The starting design is a 122-residue nanobody that sits against the strands and nearby loops of a YcaO domain-containing protein from Amycolatopsis.

Target sequence, possibly a single domain of the protein: MYMTTVALAATEGAPQRRLDSNLVVDLLWALAAPELGIQHLRVVTGPGRIRLVVFSVAADARSGALAGKSLCENAIRSAPQLRGWYVEPGAADRPVARSD

Starting nanobody: QVQLQESGGGLVQAGGSLRLSCAASGTFFRIFTAGWYRQAPGKERELVASITSGGRTNYADSVKGRFTISRDNAKNTVYLQMNSLKPEDTAVYYCAVSVWEDARGPDEWLYWGQGTQVTVSS

The two are predicted to dock like this:
């Protein structure tokens, strides 16, 4: 099992609104394809900011890091609630393995 | 997923010392940034000290040179050594952890202990 972080920001020039963290959690779970192996999500929101902790089962550390990033990129493309948001570069690149 | 329990608080005279401990349970402790917050009556919680998974420390200006944060990953424990205590150090002290080394404010600290009272008499 791997733990990684993802950060989303509102685009420059867009309203810096704070989304409800429960809404974001529910939205992400609705879009989480089973093959991503996502087991648990923790979401913290602020004005123009979303930070996530993603726990996933993956074959290697790179796949673990990509699971959270891929979920967020899909959500941004698919969900009207995330219009005007983007995945911040570099925020997702520190997966940590946990042997279970 | 992570539960934190503080200990070591109490009453001490000004100039005295206390050592707080925070025992963590659950997975992933060694990768978290750990920190101590305090909250005095009528004030907002303030970060006192933090220590990253790699051991890099940060301190509030009001405690630099007097307080030392440390961690023992083998025991899943973080410590705050408080020396030269002053009445203004009186507060409830909270242990907390974050996955972000640059966490902004209390809402980015993911897990919190229940707090331990520190009272410094003059």
């Amino acid at each position: 099992m791997y733990m990684t972080t993802v950060a989303l920001a509102a685009t420059e020039g867009a309203p810096q609104r704070r989304l409800d963290s429960n809404l974001v959690v529910d939205l992400l779970w609705a879009l989480a394809a089973p093959e991503l192996g996502i087991q648990h999500l923790r979401v913290v929101t602020g004005p123009g900011r979303i930070r996530l902790v993603v726990f996933s089962v993956a074959a290697d550390a790179r796949s673990g890091a990509l699971a959270g990033k891929s979920l967020c990129e899909n959500a941004i493309r698919s969900a009207p609630q995330l219009r005007g948001w983007y995945v911040e570069p570099g925020a997702a690149d520190r997966p940590v393995a946990r042997s279970d | 997923q992570v539960q934190l329990q503080e200990s070591g608080g109490g009453l001490v005279q000004a100039g005295g010392s206390l050592r707080l401990s925070c025992a963590a349970s659950g997975t992933f402790f060694r990768i978290f940034t750990a920190g101590w917050y305090r909250q005095a009556p009528g004030k907002e919680r303030e970060l006192v000290a933090s220590i990253t998974s790699g051991g890099r420390t940060n301190y509030a200006d009001s405690v630099k040179g007097r307080f030392t944060i440390s961690r023992d990953n083998a025991k899943n424990t973080v410590y705050l050594q408080m020396n030269s205590l002053k009445p203004e150090d009186t507060a409830v002290y909270y242990c907390a952890v974050s996955v972000w080394e640059d966490a902004r404010g209390p809402d980015e600290w993911l897990y919190w202990g229940q707090g331990t009272q520190v009272t410094v008499s003059s």

Residues are numbered sequentially along each chain, with no antibody numbering scheme. In the binder's CDR1 loop, F28, I31 and F32 gather around the target's M3, and T27 leans on its R98. In CDR3, V99 and W100 cover the strands around target V53, while L110 makes a backbone hydrogen bond to target R42. The binder's D102 and E108 form salt bridges at the target's R49 and R51.

All structures and binding outcomes here come from a model's predictions for each variant, and none has been measured. Each variant is built on the best design so far, called the parent sequence.

The first change is D107I, at a CDR3 aspartate that only grazes target R18, V44 and T45. Following D107I, the nanobody is predicted to bind more weakly. The model finds no reliable pose, and such faint contacts do little to explain the loss.

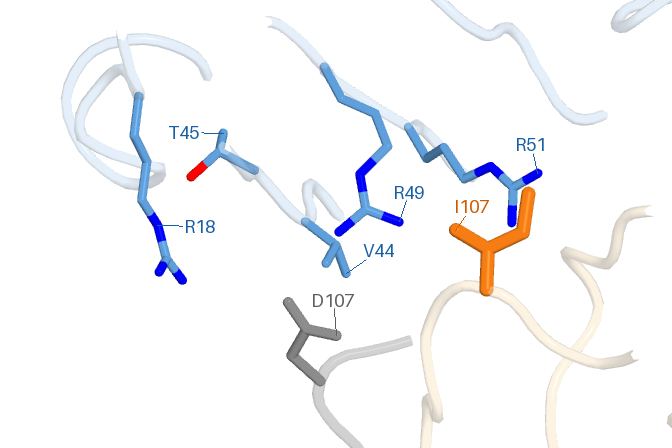
D107I laid onto the parent's pose, with the old side chain gray, the new one orange, and target R18, V44, T45, R49 and R51 blue. In every panel, a dashed line is a polar contact in that particular model; the discussion ignores those that don't recur across predictions.

The next variant tries D107Q at the same position and adds G26V, at a CDR1 glycine with no lasting target contact. With this pair, computed binding comes out weaker than for the parent sequence. The pose is again uncertain, and neither change can be singled out.

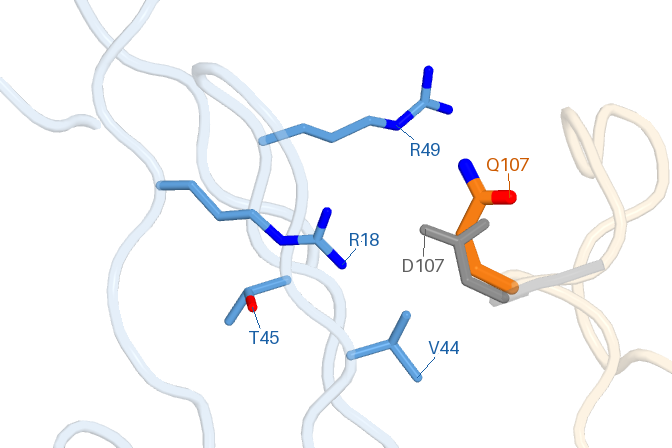
D107Q beside target R18, V44, T45 and R49.

D102S replaces an aspartate that forms a salt bridge with target R51. The change hurts predicted binding. No dependable pose emerges, plausibly because neutral serine cannot balance the arginine's charge.

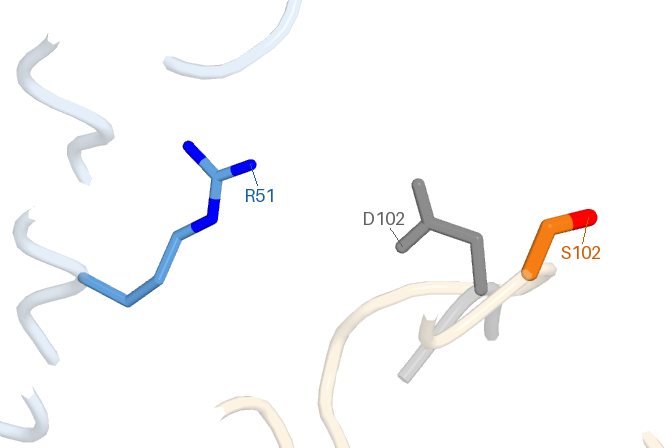
D102S beside target R51.

E108T replaces the glutamate that pairs with target R49 and R51. Following this change, the binder is expected to bind more weakly, and its placement becomes unclear. Threonine probably lacks both the charge and the reach to engage these arginines.

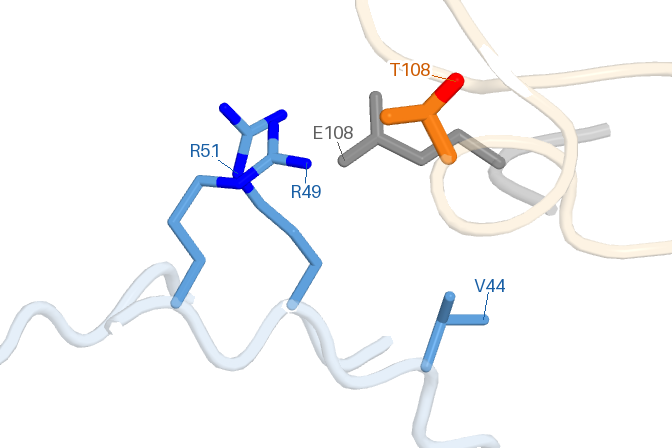
E108T with target V44, R49 and R51.

Y111L puts leucine in place of a CDR3 tyrosine that brushes target R42. With Y111L, modelled binding comes out weaker than for the parent sequence, which is still the starting design. There is no trustworthy pose to inspect, though an aromatic ring here may matter more than its light contact suggests.

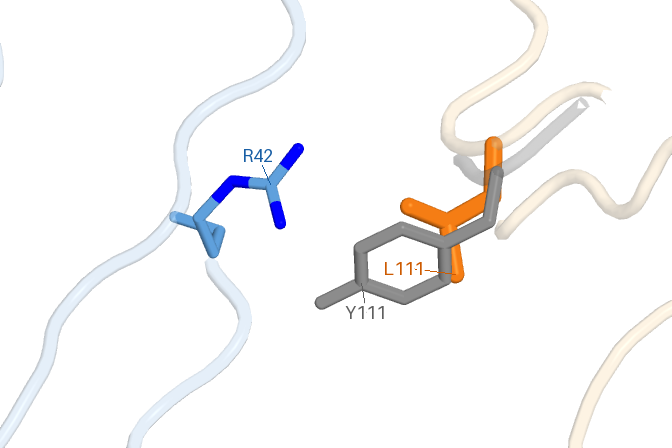
Y111L near target R42.

In CDR1, I31Q replaces an isoleucine resting on target M3 and V96. The change helps predicted binding and is carried forward. Q31 keeps M3 but trades V96 for A97. Nearby, binder T27 moves from target R98 to S99, and binder F28 gains A97 and S99. A longer, polar side chain may let CDR1 settle more comfortably along this target loop.

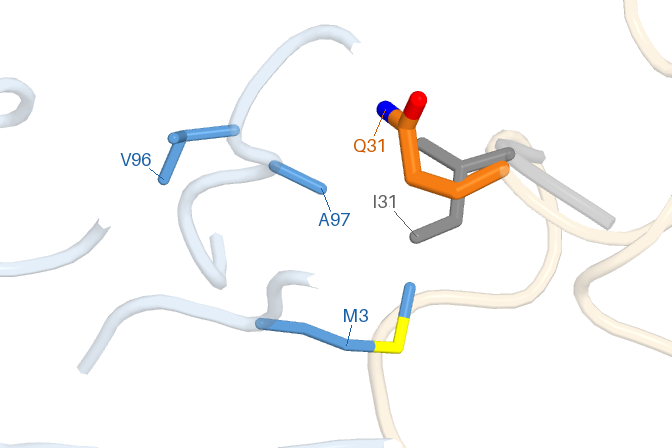
I31Q with target M3, V96 and A97.

Another variant combines G26V, G105D and D107Q. Neither glycine has a steady partner, while D107 in the current parent forms a salt bridge with target R18. Following these changes, the nanobody is predicted to bind more strongly, and all three are kept.

Binder Q107 and W109 now make backbone hydrogen bonds to target R42, and binder R104 no longer sits close to the like charge of target R49, which could account for the gain. V26 and D105 make no consistent contact. G26V and D107Q fared worse earlier, so the difference presumably lies in G105D, the I31Q background or both.

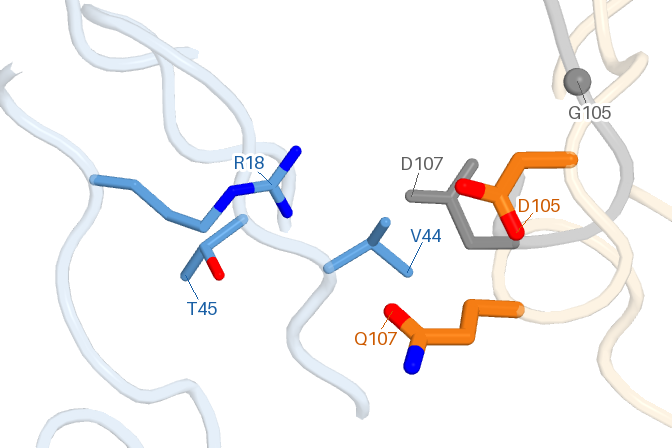
D107Q and G105D with target R18, V44 and T45.

Y111W enlarges a tyrosine that now just skims target F55. With Y111W, computed binding comes out weaker than for the parent sequence, so tyrosine stays. W111 reaches target M3, while binder F28 loses M3, F55 and R98. In this pose, the larger ring seems to compete with F28 for the same patch.

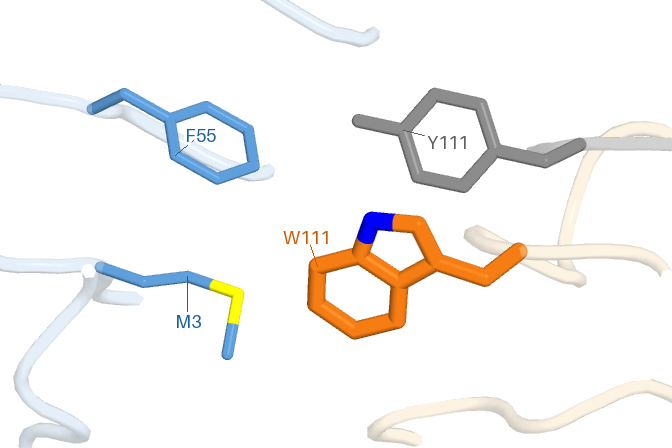
Y111W with target M3 and F55.

W100D and A103S arrive together. Binder W100 lies across target V44, R51, L52 and V53, whereas A103 has no regular contact. The paired changes help predicted binding and join the parent sequence.

The pose shifts, with D100 lying against target R51 and forming a salt bridge to it, while S103 stays unengaged. Binder D105 now pairs with target R18, F32 meets T5, and V99 meets R51, although CDR1 gives up some contact with target A97 and S99. An acid may suit this arginine-rich surface better than a bulky ring, but no variant separates W100D from A103S.

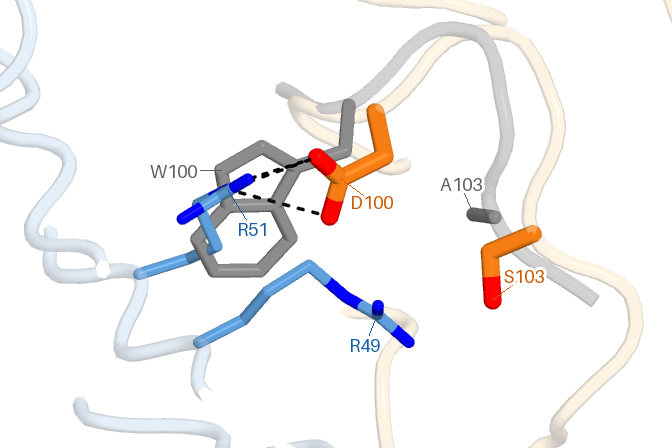
W100D and A103S near target R49 and R51, with the earlier binder laid onto the new pose.

Y111W comes up again, this time with the tyrosine resting against target R42. Following the change, the binder is predicted to bind more strongly, and tryptophan is retained. W111 keeps R42 and extends over target V53 and F55, while binder V99 loses T5. The shifted pose apparently lets the ring cover these hydrophobic residues without displacing F28. The same substitution can thus have opposite effects in different parents.

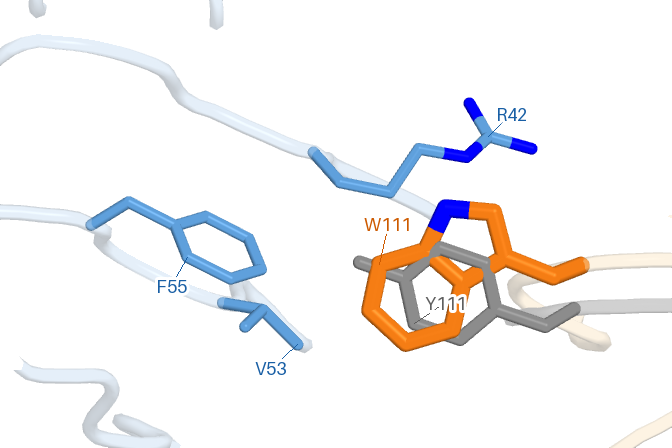
Y111W with target R42, V53 and F55.

V99P replaces a CDR3 valine that leans on target R51. With V99P, modelled binding comes out far weaker than for the parent sequence. Proline still touches R51 and adds target V44, so the contacts do not explain the drop. Its rigid ring and missing backbone NH may strain the loop.

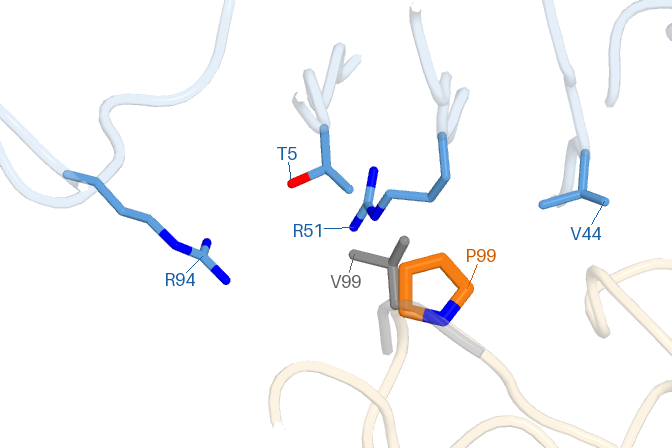
V99P with target T5, V44, R51 and R94.

The next variant carries F28Y, D100G and E108Q. Binder F28 nestles among target M3, F55, A97 and S99, D100 pairs with R51, and E108 lies on G46 while pairing with R49. Together, the changes badly hurt predicted binding, leaving no convincing pose. Lost negative charge is a likely contributor, though the added hydroxyl or a more flexible loop could also matter.

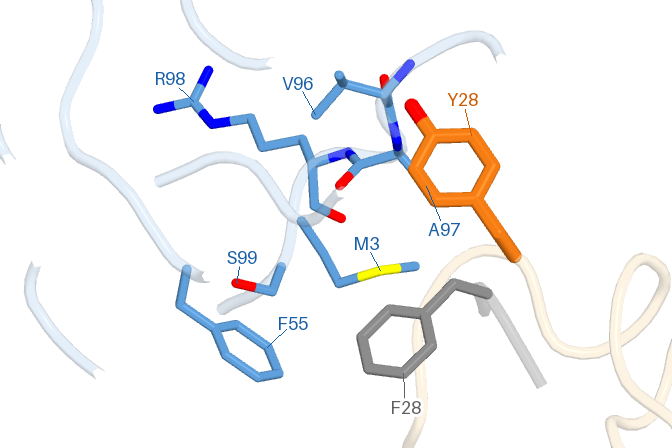
F28Y laid onto the parent's pose, with target M3, F55, V96, A97, R98 and S99.

E108A alone trims away the side chain that meets target G46 and R49. Following E108A, the nanobody is expected to bind far more weakly, and the model cannot place it reliably. Taken with E108T, this suggests that the glutamate's salt bridge to R49 anchors CDR3.

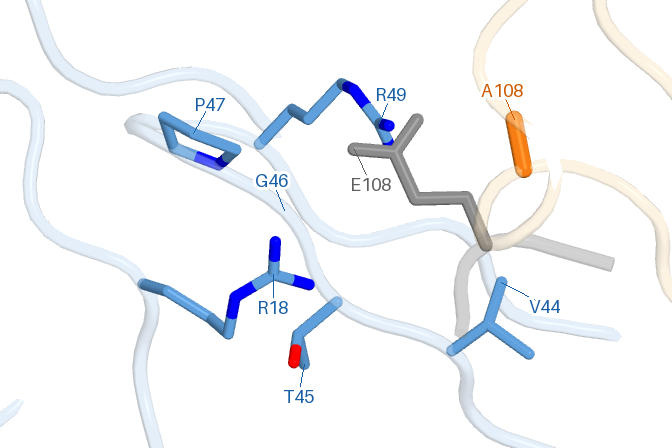
E108A with target R18, V44, T45, G46, P47 and R49.

F28M and L110E alter both contacting loops. Binder F28 occupies the patch around target M3 and F55, while L110 covers target V44 and V53 and makes its backbone hydrogen bond to R42. With this pair, computed binding comes out far weaker than for the parent sequence, with no settled pose. Placing a charge against valines is probably costly, but losing the aromatic ring may share the blame.

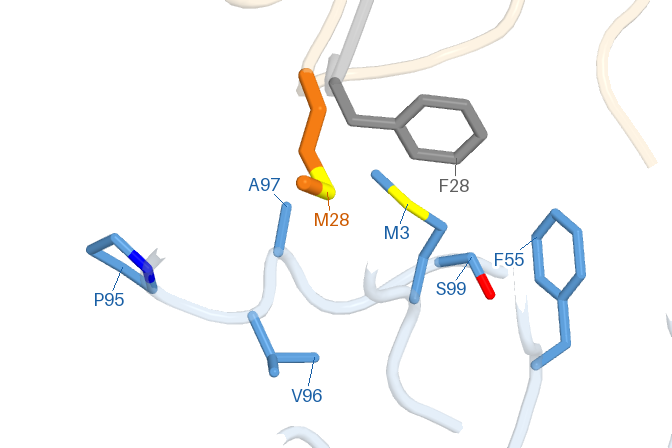
F28M laid onto the parent's pose, with target M3, F55, P95, V96, A97 and S99.

W109R replaces a tryptophan in glancing contact with target R42 and V44. The change is roughly neutral for predicted binding and is not carried forward. Arginine touches the same residues just as lightly, and binder Q31 gains a backbone hydrogen bond to target R94. The side chain at 109 seems to contribute little.

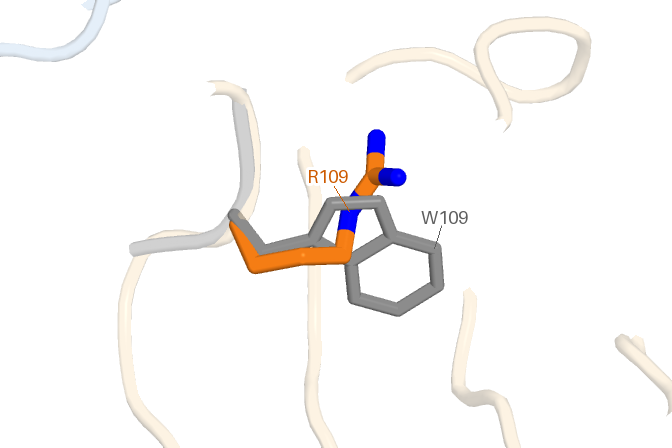
W109R, with no target residue close enough to be drawn.

V99E, Q107N and E108I all fall in CDR3. Binder V99 rests on target R51, Q107 now only grazes R18, V44 and T45, and E108 engages G46 and R49. Following these changes, predicted binding is far weaker, and no clear pose remains. The result fits the other replacements of E108, although its companions may add to the loss.

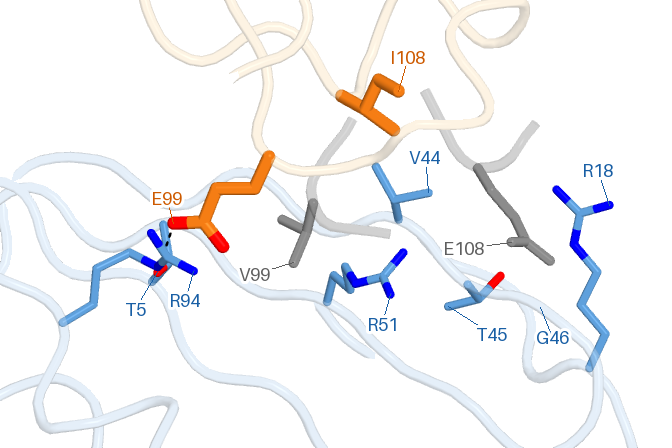
V99E and E108I with target T5, R18, V44, T45, G46, R51 and R94.

The best design overall carries G26V, I31Q, W100D, A103S, G105D, D107Q and Y111W. Its interface is modelled with confidence, and its predicted binding is far stronger than that of the starting design.

Final nanobody: QVQLQESGGGLVQAGGSLRLSCAASVTFFRQFTAGWYRQAPGKERELVASITSGGRTNYADSVKGRFTISRDNAKNTVYLQMNSLKPEDTAVYYCAVSVDEDSRDPQEWLWWGQGTQVTVSS

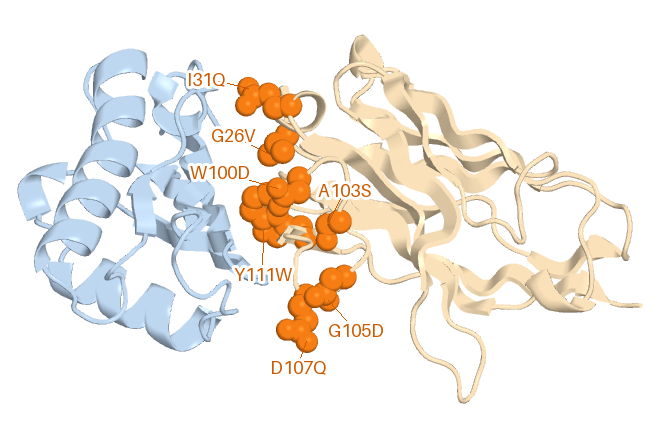
The whole final complex, with the target pale blue, the binder pale orange, and side chains that differ from the start as orange spheres.

Against this target, the predictions favor acidic side chains facing the arginines and hydrophobic ones covering the strands beside them. Glutamate at binder position 108, paired with target R49, has the clearest support. Aspartates at 100 and 105 meet target R51 and R18, though each arrived with other changes, and aspartate at 102 mattered in the starting pose.

For packing, the favored binder places F28 on target M3 and F55, F32 on T5 and V53, V99 along R51, and L110 on V44 and V53 with a backbone hydrogen bond to R42. Glutamine is preferred over isoleucine at binder position 31, and tryptophan suits 111 when it can cover target R42, V53 and F55 without crowding out F28. The predictions argue against removing the acid at 108 or putting proline at 99 and, more tentatively, against losing the ring at 111 or placing a charge at 110.